# Editing a Minibinder Against an HTH iclR-Type Domain

The target is an HTH iclR-type domain-containing protein from Actinomycetota.

Target sequence: MRFPHVSDDNPFKVLSPGVESDVLCILGRSPREHSASNIADLTDRSRSQVHMVLQRLVQTELVLRCVLEHWSGYRLNPQHPLTEHVKAIAQLHIQSVTRSTEGA

Starting binder, 75 residues: NNIRISEEEMKRAIDIIGEYPKIKDPEEKEKFYKEKMKEFLKFFYEKMLQKLKEKGDPENEEYIKQIEEALKELN

A model of the two together, with the target as the first chain:
């Protein structure tokens, strides 16, 4: 499974190596709600940074927050005009740099 | 070899996206999308092309073609 290695083929990192790129990639590749903790685990980023990015994206209405009994779930807003573009970009599995083998 | 991309460019993108929900007039929202968000998508795709072509990695040739087609479709 290649999904656990978002940092290896995340197309948004062409623009930025930051937490925003990881969050957009997860949300663009998965239609279900994710908690901030789940996204942090999947991206190996701090939960507080992920949560801060999610709050900003909710403010833009690109991301929806669904309040559940014990947690908040986040997913792309299907009504936002950029959602289909984020999903399409996320499907571009662009390798970050590498000349794969420099054997040691 | 790690390509450093400006965090500022991603943060500006989120700021531009954040202007969209503040627009209340439906016709102005449509115009903002067509003029600002589509232009920003073109900027994203053009930056991706620039970075991929600078690498010269043959593994990226298929992705370069896909991005070039996406740019044509944004018009």
């Amino acid at each position: 499974m290649r999904f656990p290695h978002v940092s290896d083929d995340n197309p948004f990192k062409v623009l930025s190596p930051g937490v925003e790129s990881d969050v957009l990639c997860i949300l663009g590749r998965s239609p279900r709600e994710h908690s901030a903790s789940n996204i942090a685990d999947l991206t190996d980023r701090s939960r507080s940074q992920v949560h801060m990015v999610l709050q900003r994206l909710v403010q833009t209405e690109l991301v929806l927050r669904c309040v559940l009994e014990h947690w908040s779930g986040y997913r792309l807003n299907p009504q936002h005009p950029l959602t289909e573009h984020v999903k399409a970009i996320a499907q571009l599995h662009i390798q970050s740099v590498t000349r794969s083998t420099e054997g040691a | 070899n790690n390509i450093r991309i400006s965090e500022e460019e991603m943060k500006r993108a989120i700021d531009i996206i954040g202007e969209y929900p503040k627009i209340k007039d439906p016709e102005e929202k449509e115009k903002f999308y067509k003029e600002k968000m589509k232009e920003f998508l073109k900027f994203f795709y053009e930056k991706m092309l620039q970075k991929l072509k600078e690498k010269g990695d043959p593994e990226n040739e298929e992705y370069i073609k896909q991005i070039e087609e996406a740019l044509k479709e944004l018009n």

Every structure and every binding outcome below is a computer model's prediction, and none has been measured.

## P21H

Carrying P21H, the binder is probably a much weaker binder than the best design so far, which is still the starting design. Position 21 lies in the binder's helix 1, where the proline packs against the target's E61. The model finds no settled placement for the histidine, so its new contacts can't be read. A plausible reason is size: histidine is bulkier than proline, and this spot may have little room. The edit is dropped.

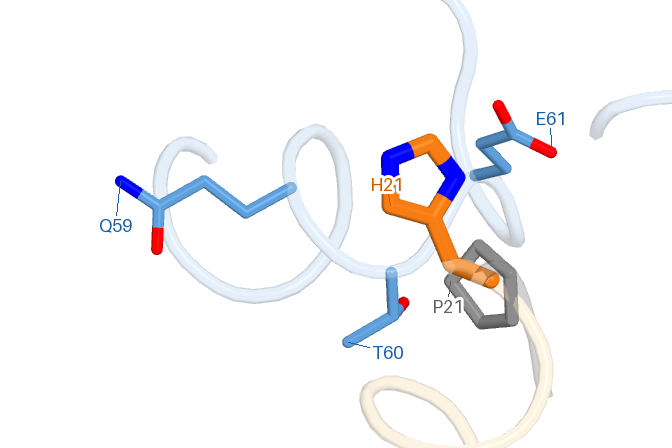
P21H in close-up, with the old side chain in gray, the new one in orange and the target's Q59, T60 and E61 in blue. Only one of the repeated predictions is pictured each time, with dashes for its possible hydrogen bonds; a bond that most other predictions lack is treated as absent in the text.

## M37Q

Re: M37Q on this binder — it is predicted to bind the target far more loosely. M37 sits in helix 2 and packs on the target's L82, one greasy side chain against another. Glutamine is about as long but ends in a polar amide, which likely gains little from leucine and pays to leave water. The model is unsure where the new side chain goes. The starting design remains the best.

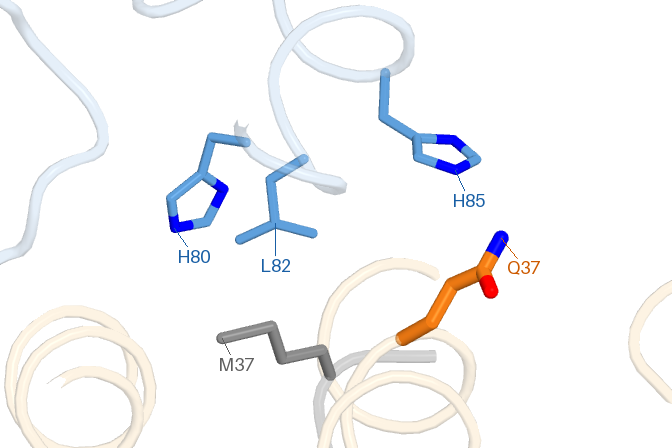
M37Q, laid onto the earlier design's pose, near the target's H80, L82 and H85.

## I17L + F44L

Where I17L + F44L are made, this binder's predicted affinity slips. In the starting design, I17 in helix 1 packs on the target's T60, L62 and L82, while F44 in helix 2 packs on the target's L15. Both replacements stay hydrophobic, so polarity isn't the issue. F44L does give up an aromatic ring, and I17L changes the side chain's shape, either of which could loosen the packing. With both edits made together and neither new side chain confidently placed, the blame can't be divided. Neither is kept.

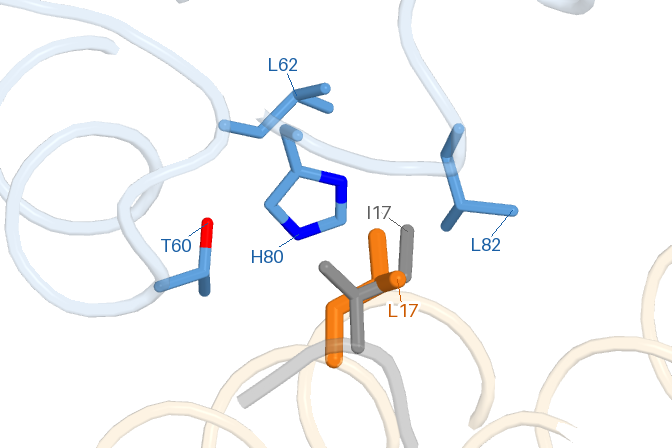
I17L in close-up, with the target's T60, L62, H80 and L82.

## M10F

M10F is likely a setback. M10, in helix 1, reaches several target residues at once: L15, S16, E20 and L24. Phenylalanine is also hydrophobic, but it is rigid and broad where methionine is slim and flexible, so it may not fit among so many neighbors. That is an inference, since the model offers no dependable position for the ring. The best design so far is unchanged.

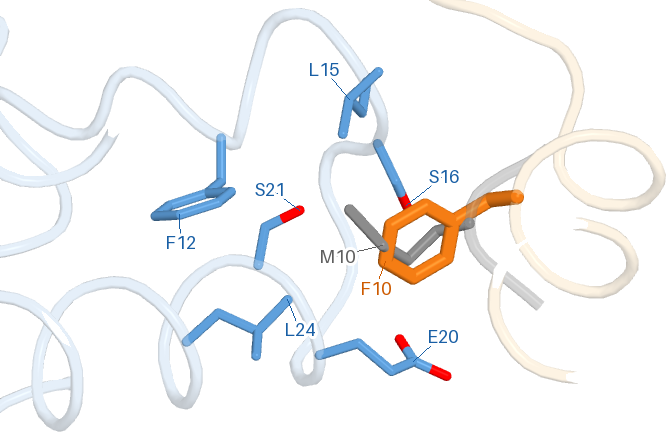
M10F in close-up, among the target's F12, L15, S16, E20, S21 and L24.

## L41F + K55R

For the L41F + K55R variant, we'd expect binding to be much weaker than that of the best design so far. Both positions are in helix 2. L41 packs on the target's L82 and H85, whereas K55 has no lasting contact with the target, and its edit to arginine keeps the positive charge. It is tempting to suspect the larger ring at position 41, but the edits are not separated, and neither new side chain has a reliable pose. Both are set aside.

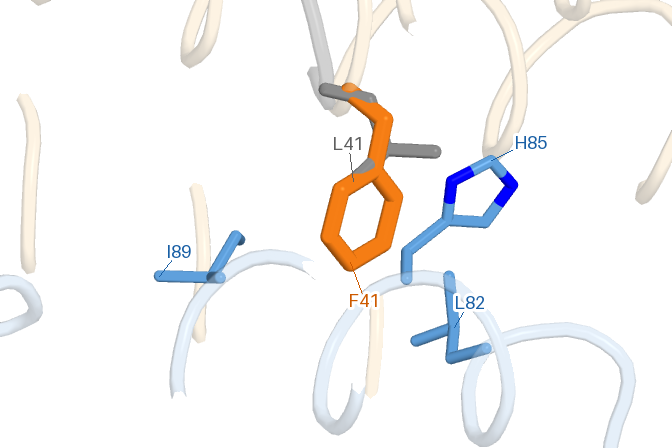
L41F in close-up, with the target's L82, H85 and I89.

## I67V + L74E

Carrying I67V + L74E, the binder is probably a weaker binder than the best design so far. Both positions are in helix 3. I67 packs on the target's L92, and valine is a slightly smaller version of the same kind of side chain. L74 only grazes the target's H85, and glutamate swaps its greasy surface for a negative charge. Lost hydrophobic surface could matter at either place, but the pair can't be untangled, and the new contacts are uncertain. The starting design carries on.

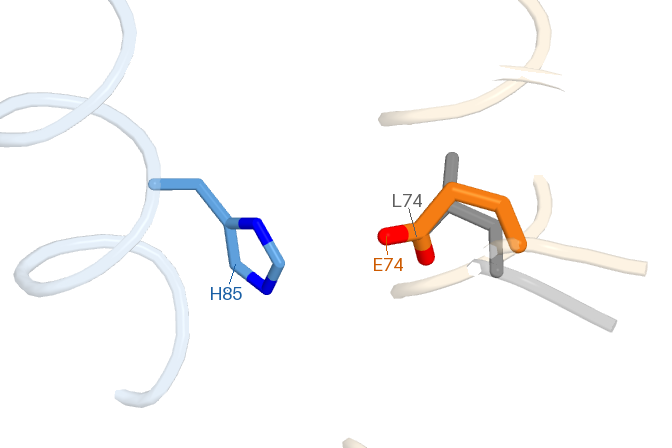
L74E in close-up, near the target's H85.

## P21A

Re: P21A on this binder — it is predicted to bind the target much more tightly. This is the helix 1 position where histidine was tried. Alanine keeps the proline's contact with the target's E61 and adds one with the target's T60. Elsewhere, the binder's K11 forms a salt bridge with the target's E20, while the binder's I5 lets go of the target's V14. Taken with P21H, the result suggests that a small, uncharged side chain suits this spot. P21A is carried forward as the new best design so far.

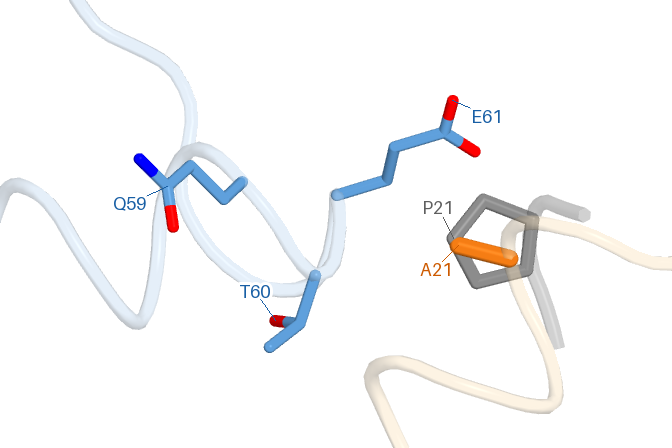
P21A in close-up, with the target's Q59, T60 and E61.

## M10V

Where M10V is made, this binder's predicted affinity slips. In the P21A design, M10 in helix 1 touches the target's F12, L15, S16, E20 and L24. Valine keeps L15, S16 and E20 but loses F12 and L24. The binder's F40 picks up the target's L15, while K11 loses its salt bridge with the target's E20. The likeliest reason is that valine is too short to cover what methionine covers. Phenylalanine didn't help here either, so methionine's slender length seems to suit the site. It stays.

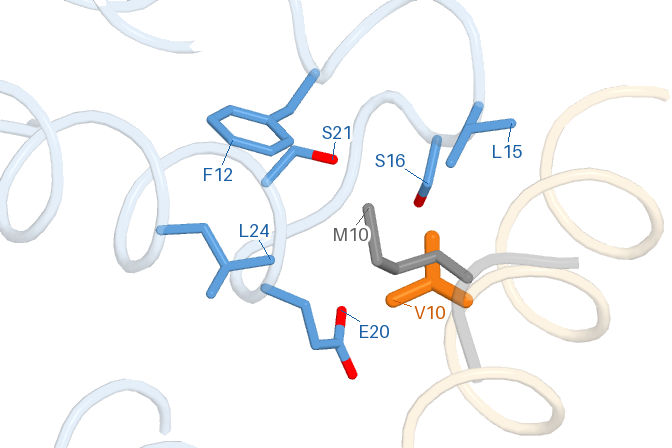
M10V in close-up, among the target's F12, L15, S16, E20, S21 and L24.

## M48L

M48L is likely an improvement. M48, in helix 2, packs on the target's V14, I89 and L92. Leucine holds all three and adds the target's P11. Both side chains are hydrophobic, so the difference is one of shape: leucine is branched and more compact, which may let it nestle better among these nonpolar neighbors. M48L joins P21A in the best design so far.

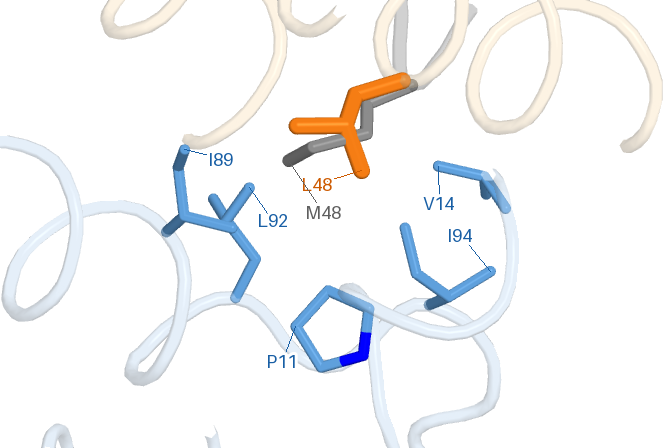
M48L in close-up, with the target's P11, V14, I89, L92 and I94.

## K11N + K55M

For the K11N + K55M variant, we'd expect binding to be stronger than that of the best design so far. K11, in helix 1, forms a salt bridge with the target's E20 but also sits close to the target's R56, another positive charge. Asparagine gives up the salt bridge, and residue 11 now hydrogen-bonds to R56 through both its side chain and its backbone. K55, in helix 2, had no steady contact; methionine there just brushes the target's I94 and Q95.

Other contacts shift too. The binder's I14 gains the target's R56, and its Y63 hydrogen-bonds to the backbone of the target's H93, while M10 loses L15 and L48 loses L92. Relief from the repulsion between K11 and R56 is a reasonable explanation, but K55M may contribute as well. Both edits are kept.

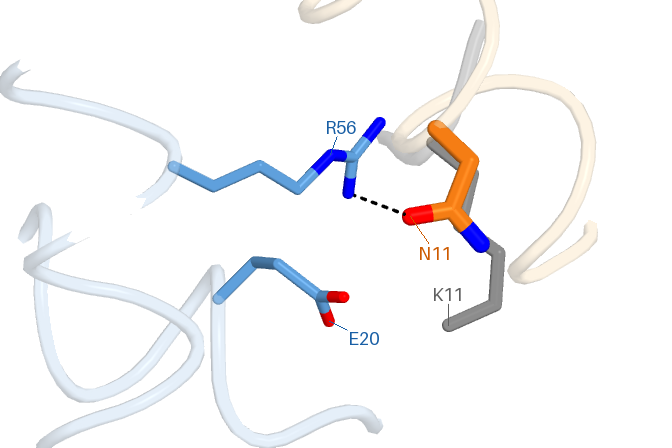
K11N in close-up, with the target's E20 and R56.

## L48R + K51Y

Carrying L48R + K51Y, the binder is probably a much weaker binder than the best design so far. Both residues are in helix 2. L48 packs on the target's P11, V14 and I89, and K51 also packs on V14. Arginine would bring a positive charge into a nonpolar patch, a likely cost, while K51Y trades a charged chain for a large ring. The model can't place either confidently, and the two effects aren't isolated. The best design so far keeps L48 and K51.

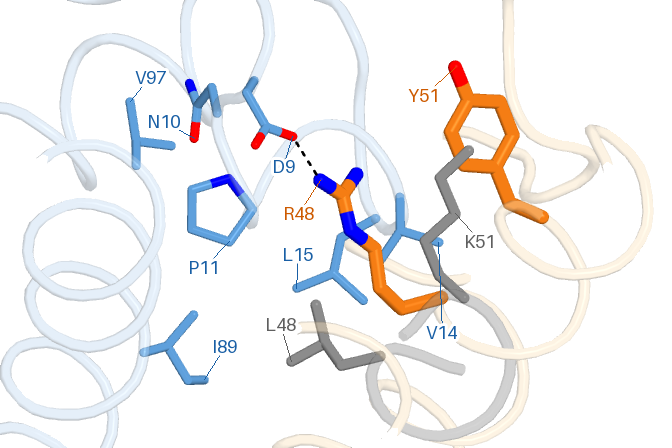
L48R + K51Y in close-up, with the target's D9, N10, P11, V14, L15, I89 and V97.

## E7D + G18M

Re: E7D + G18M on this binder — it is predicted to bind the target about as well as the best design so far. Both positions are in helix 1. E7 sits near the target's E20, negative beside negative; the shorter aspartate instead hydrogen-bonds to the target's S16 and packs on its P17. G18 grazes the target's T60, and methionine packs on both Q59 and T60.

The binder's M10 also gains L15 and S21, and its F40 gains L15 but loses L82. N11 loses its backbone hydrogen bond to R56. Perhaps the gains and losses cancel. The edits are not carried forward.

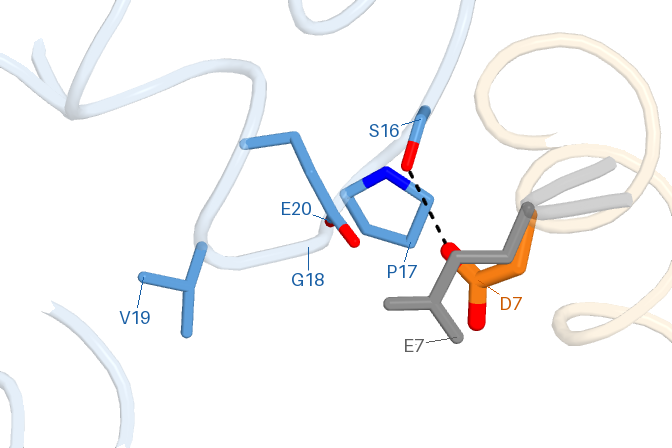
E7D in close-up, with the target's S16, P17, G18, V19 and E20.

## Y20A

Where Y20A is made, this binder's predicted affinity drops sharply. Y20, in helix 1, packs on the target's P81, and alanine has no steady contact with the target at all. New contacts do appear: the binder's K29 forms a salt bridge with the target's E61, and its Y33 packs on and hydrogen-bonds to the target's H80. F40 loses L82. The new polar contacts evidently don't make up the difference in the prediction, probably because the broad aromatic surface against proline is gone. Y20 stays.

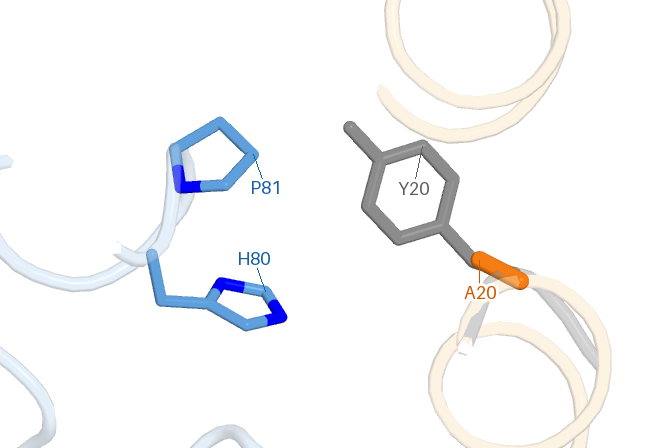
Y20A in close-up, with the target's H80 and P81.

## K47E

K47E is likely a setback. K47, in helix 2, lightly touches the target's V14 and L15; glutamate keeps only the faint contact with V14. The binder's I5 gains packing on V14, yet the prediction still worsens. The edit reverses a charge, but neither nearby target residue is charged, so these contacts don't really explain the result. The lysine is retained.

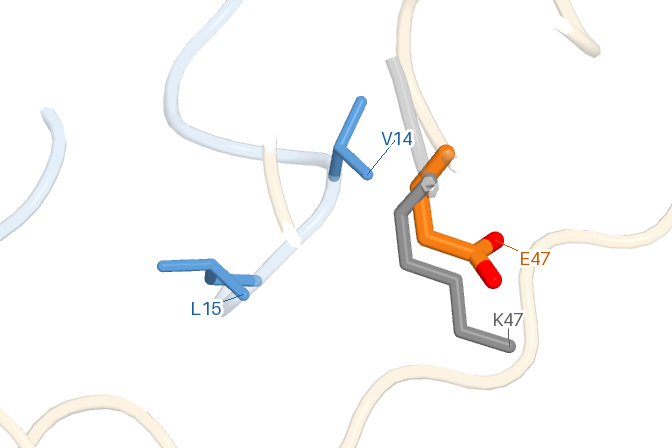
K47E in close-up, with the target's V14 and L15.

## D57H

For the D57H variant, we'd expect binding to be weaker than that of the best design so far. D57 is in the loop between helices 2 and 3 and has no steady contact with the target. Histidine gains one, packing on the target's V97. An added contact alongside a poorer prediction is a useful caution: counting contacts isn't enough, and nothing seen here accounts for the loss. The aspartate remains.

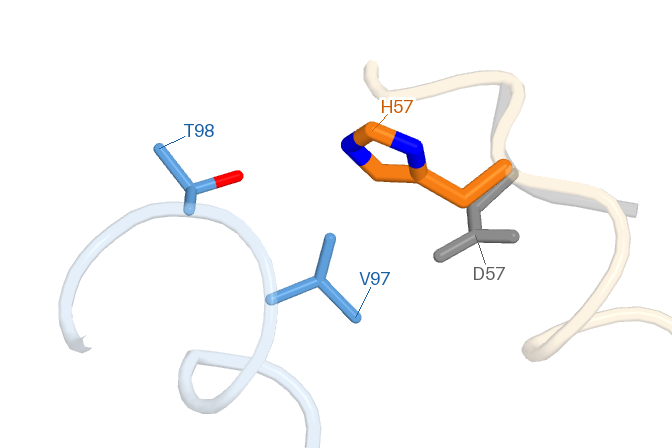
D57H in close-up, with the target's V97 and T98.

## L48M

Carrying L48M, the binder is probably a weaker binder than the best design so far. This edit restores the starting residue in helix 2, now with the other kept edits around it. Methionine holds the target's V14 and I89 and gains L15, but loses P11. That agrees with M48L: in both settings leucine is favored and reaches P11, which hints that its compact, branched shape suits this patch. L48 stays.

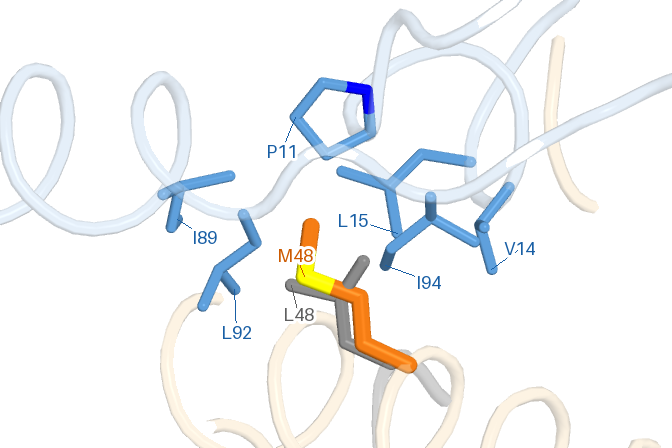
L48M in close-up, with the target's P11, V14, L15, I89, L92 and I94.

## The best design overall

The best design is the K11N + K55M variant, which carries four edits relative to the start: P21A, M48L, K11N and K55M. It is predicted to bind far more strongly than the starting design.

Final binder: NNIRISEEEMNRAIDIIGEYAKIKDPEEKEKFYKEKMKEFLKFFYEKLLQKLKEMGDPENEEYIKQIEEALKELN

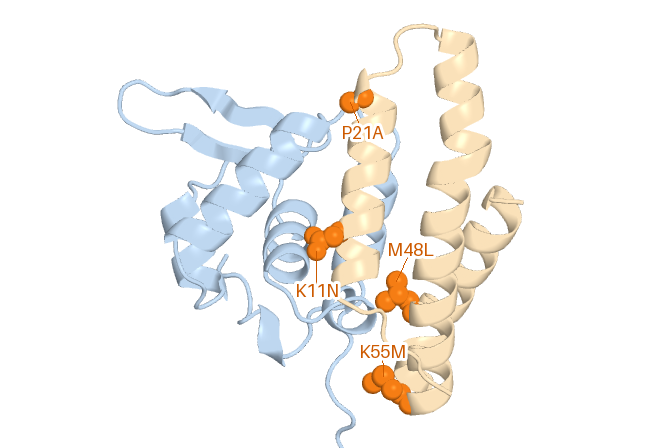
The whole final complex, with the target in pale blue, the binder in pale orange and the side chains that differ from the start as orange spheres.

## What this target wants from a binder

The predictions favor a largely greasy interface with a few well-placed polar contacts. In helix 1, position 10 wants methionine, since both a bulky ring and a short valine fare worse. Position 20 wants an aromatic side chain against the target's P81, and position 21 a small one, with alanine ahead of proline and histidine well behind.

In helix 2, position 37 should stay hydrophobic against L82. Position 48 favors leucine against P11, V14 and I89; methionine is weaker, and arginine looks poor, though it was tried only alongside K51Y. I17, L41, F44 and I67 also line the greasy contact, but their edits came in pairs, so the case for keeping each is softer.

Near the target's R56, the final design has D15 in a salt bridge and N11 in hydrogen bonds. Avoiding a positive charge at position 11 is sensible, though K11N was never separated from K55M. Finally, be wary of edits at the edge: K47E and D57H are both predicted to weaken binding for reasons the contacts don't reveal.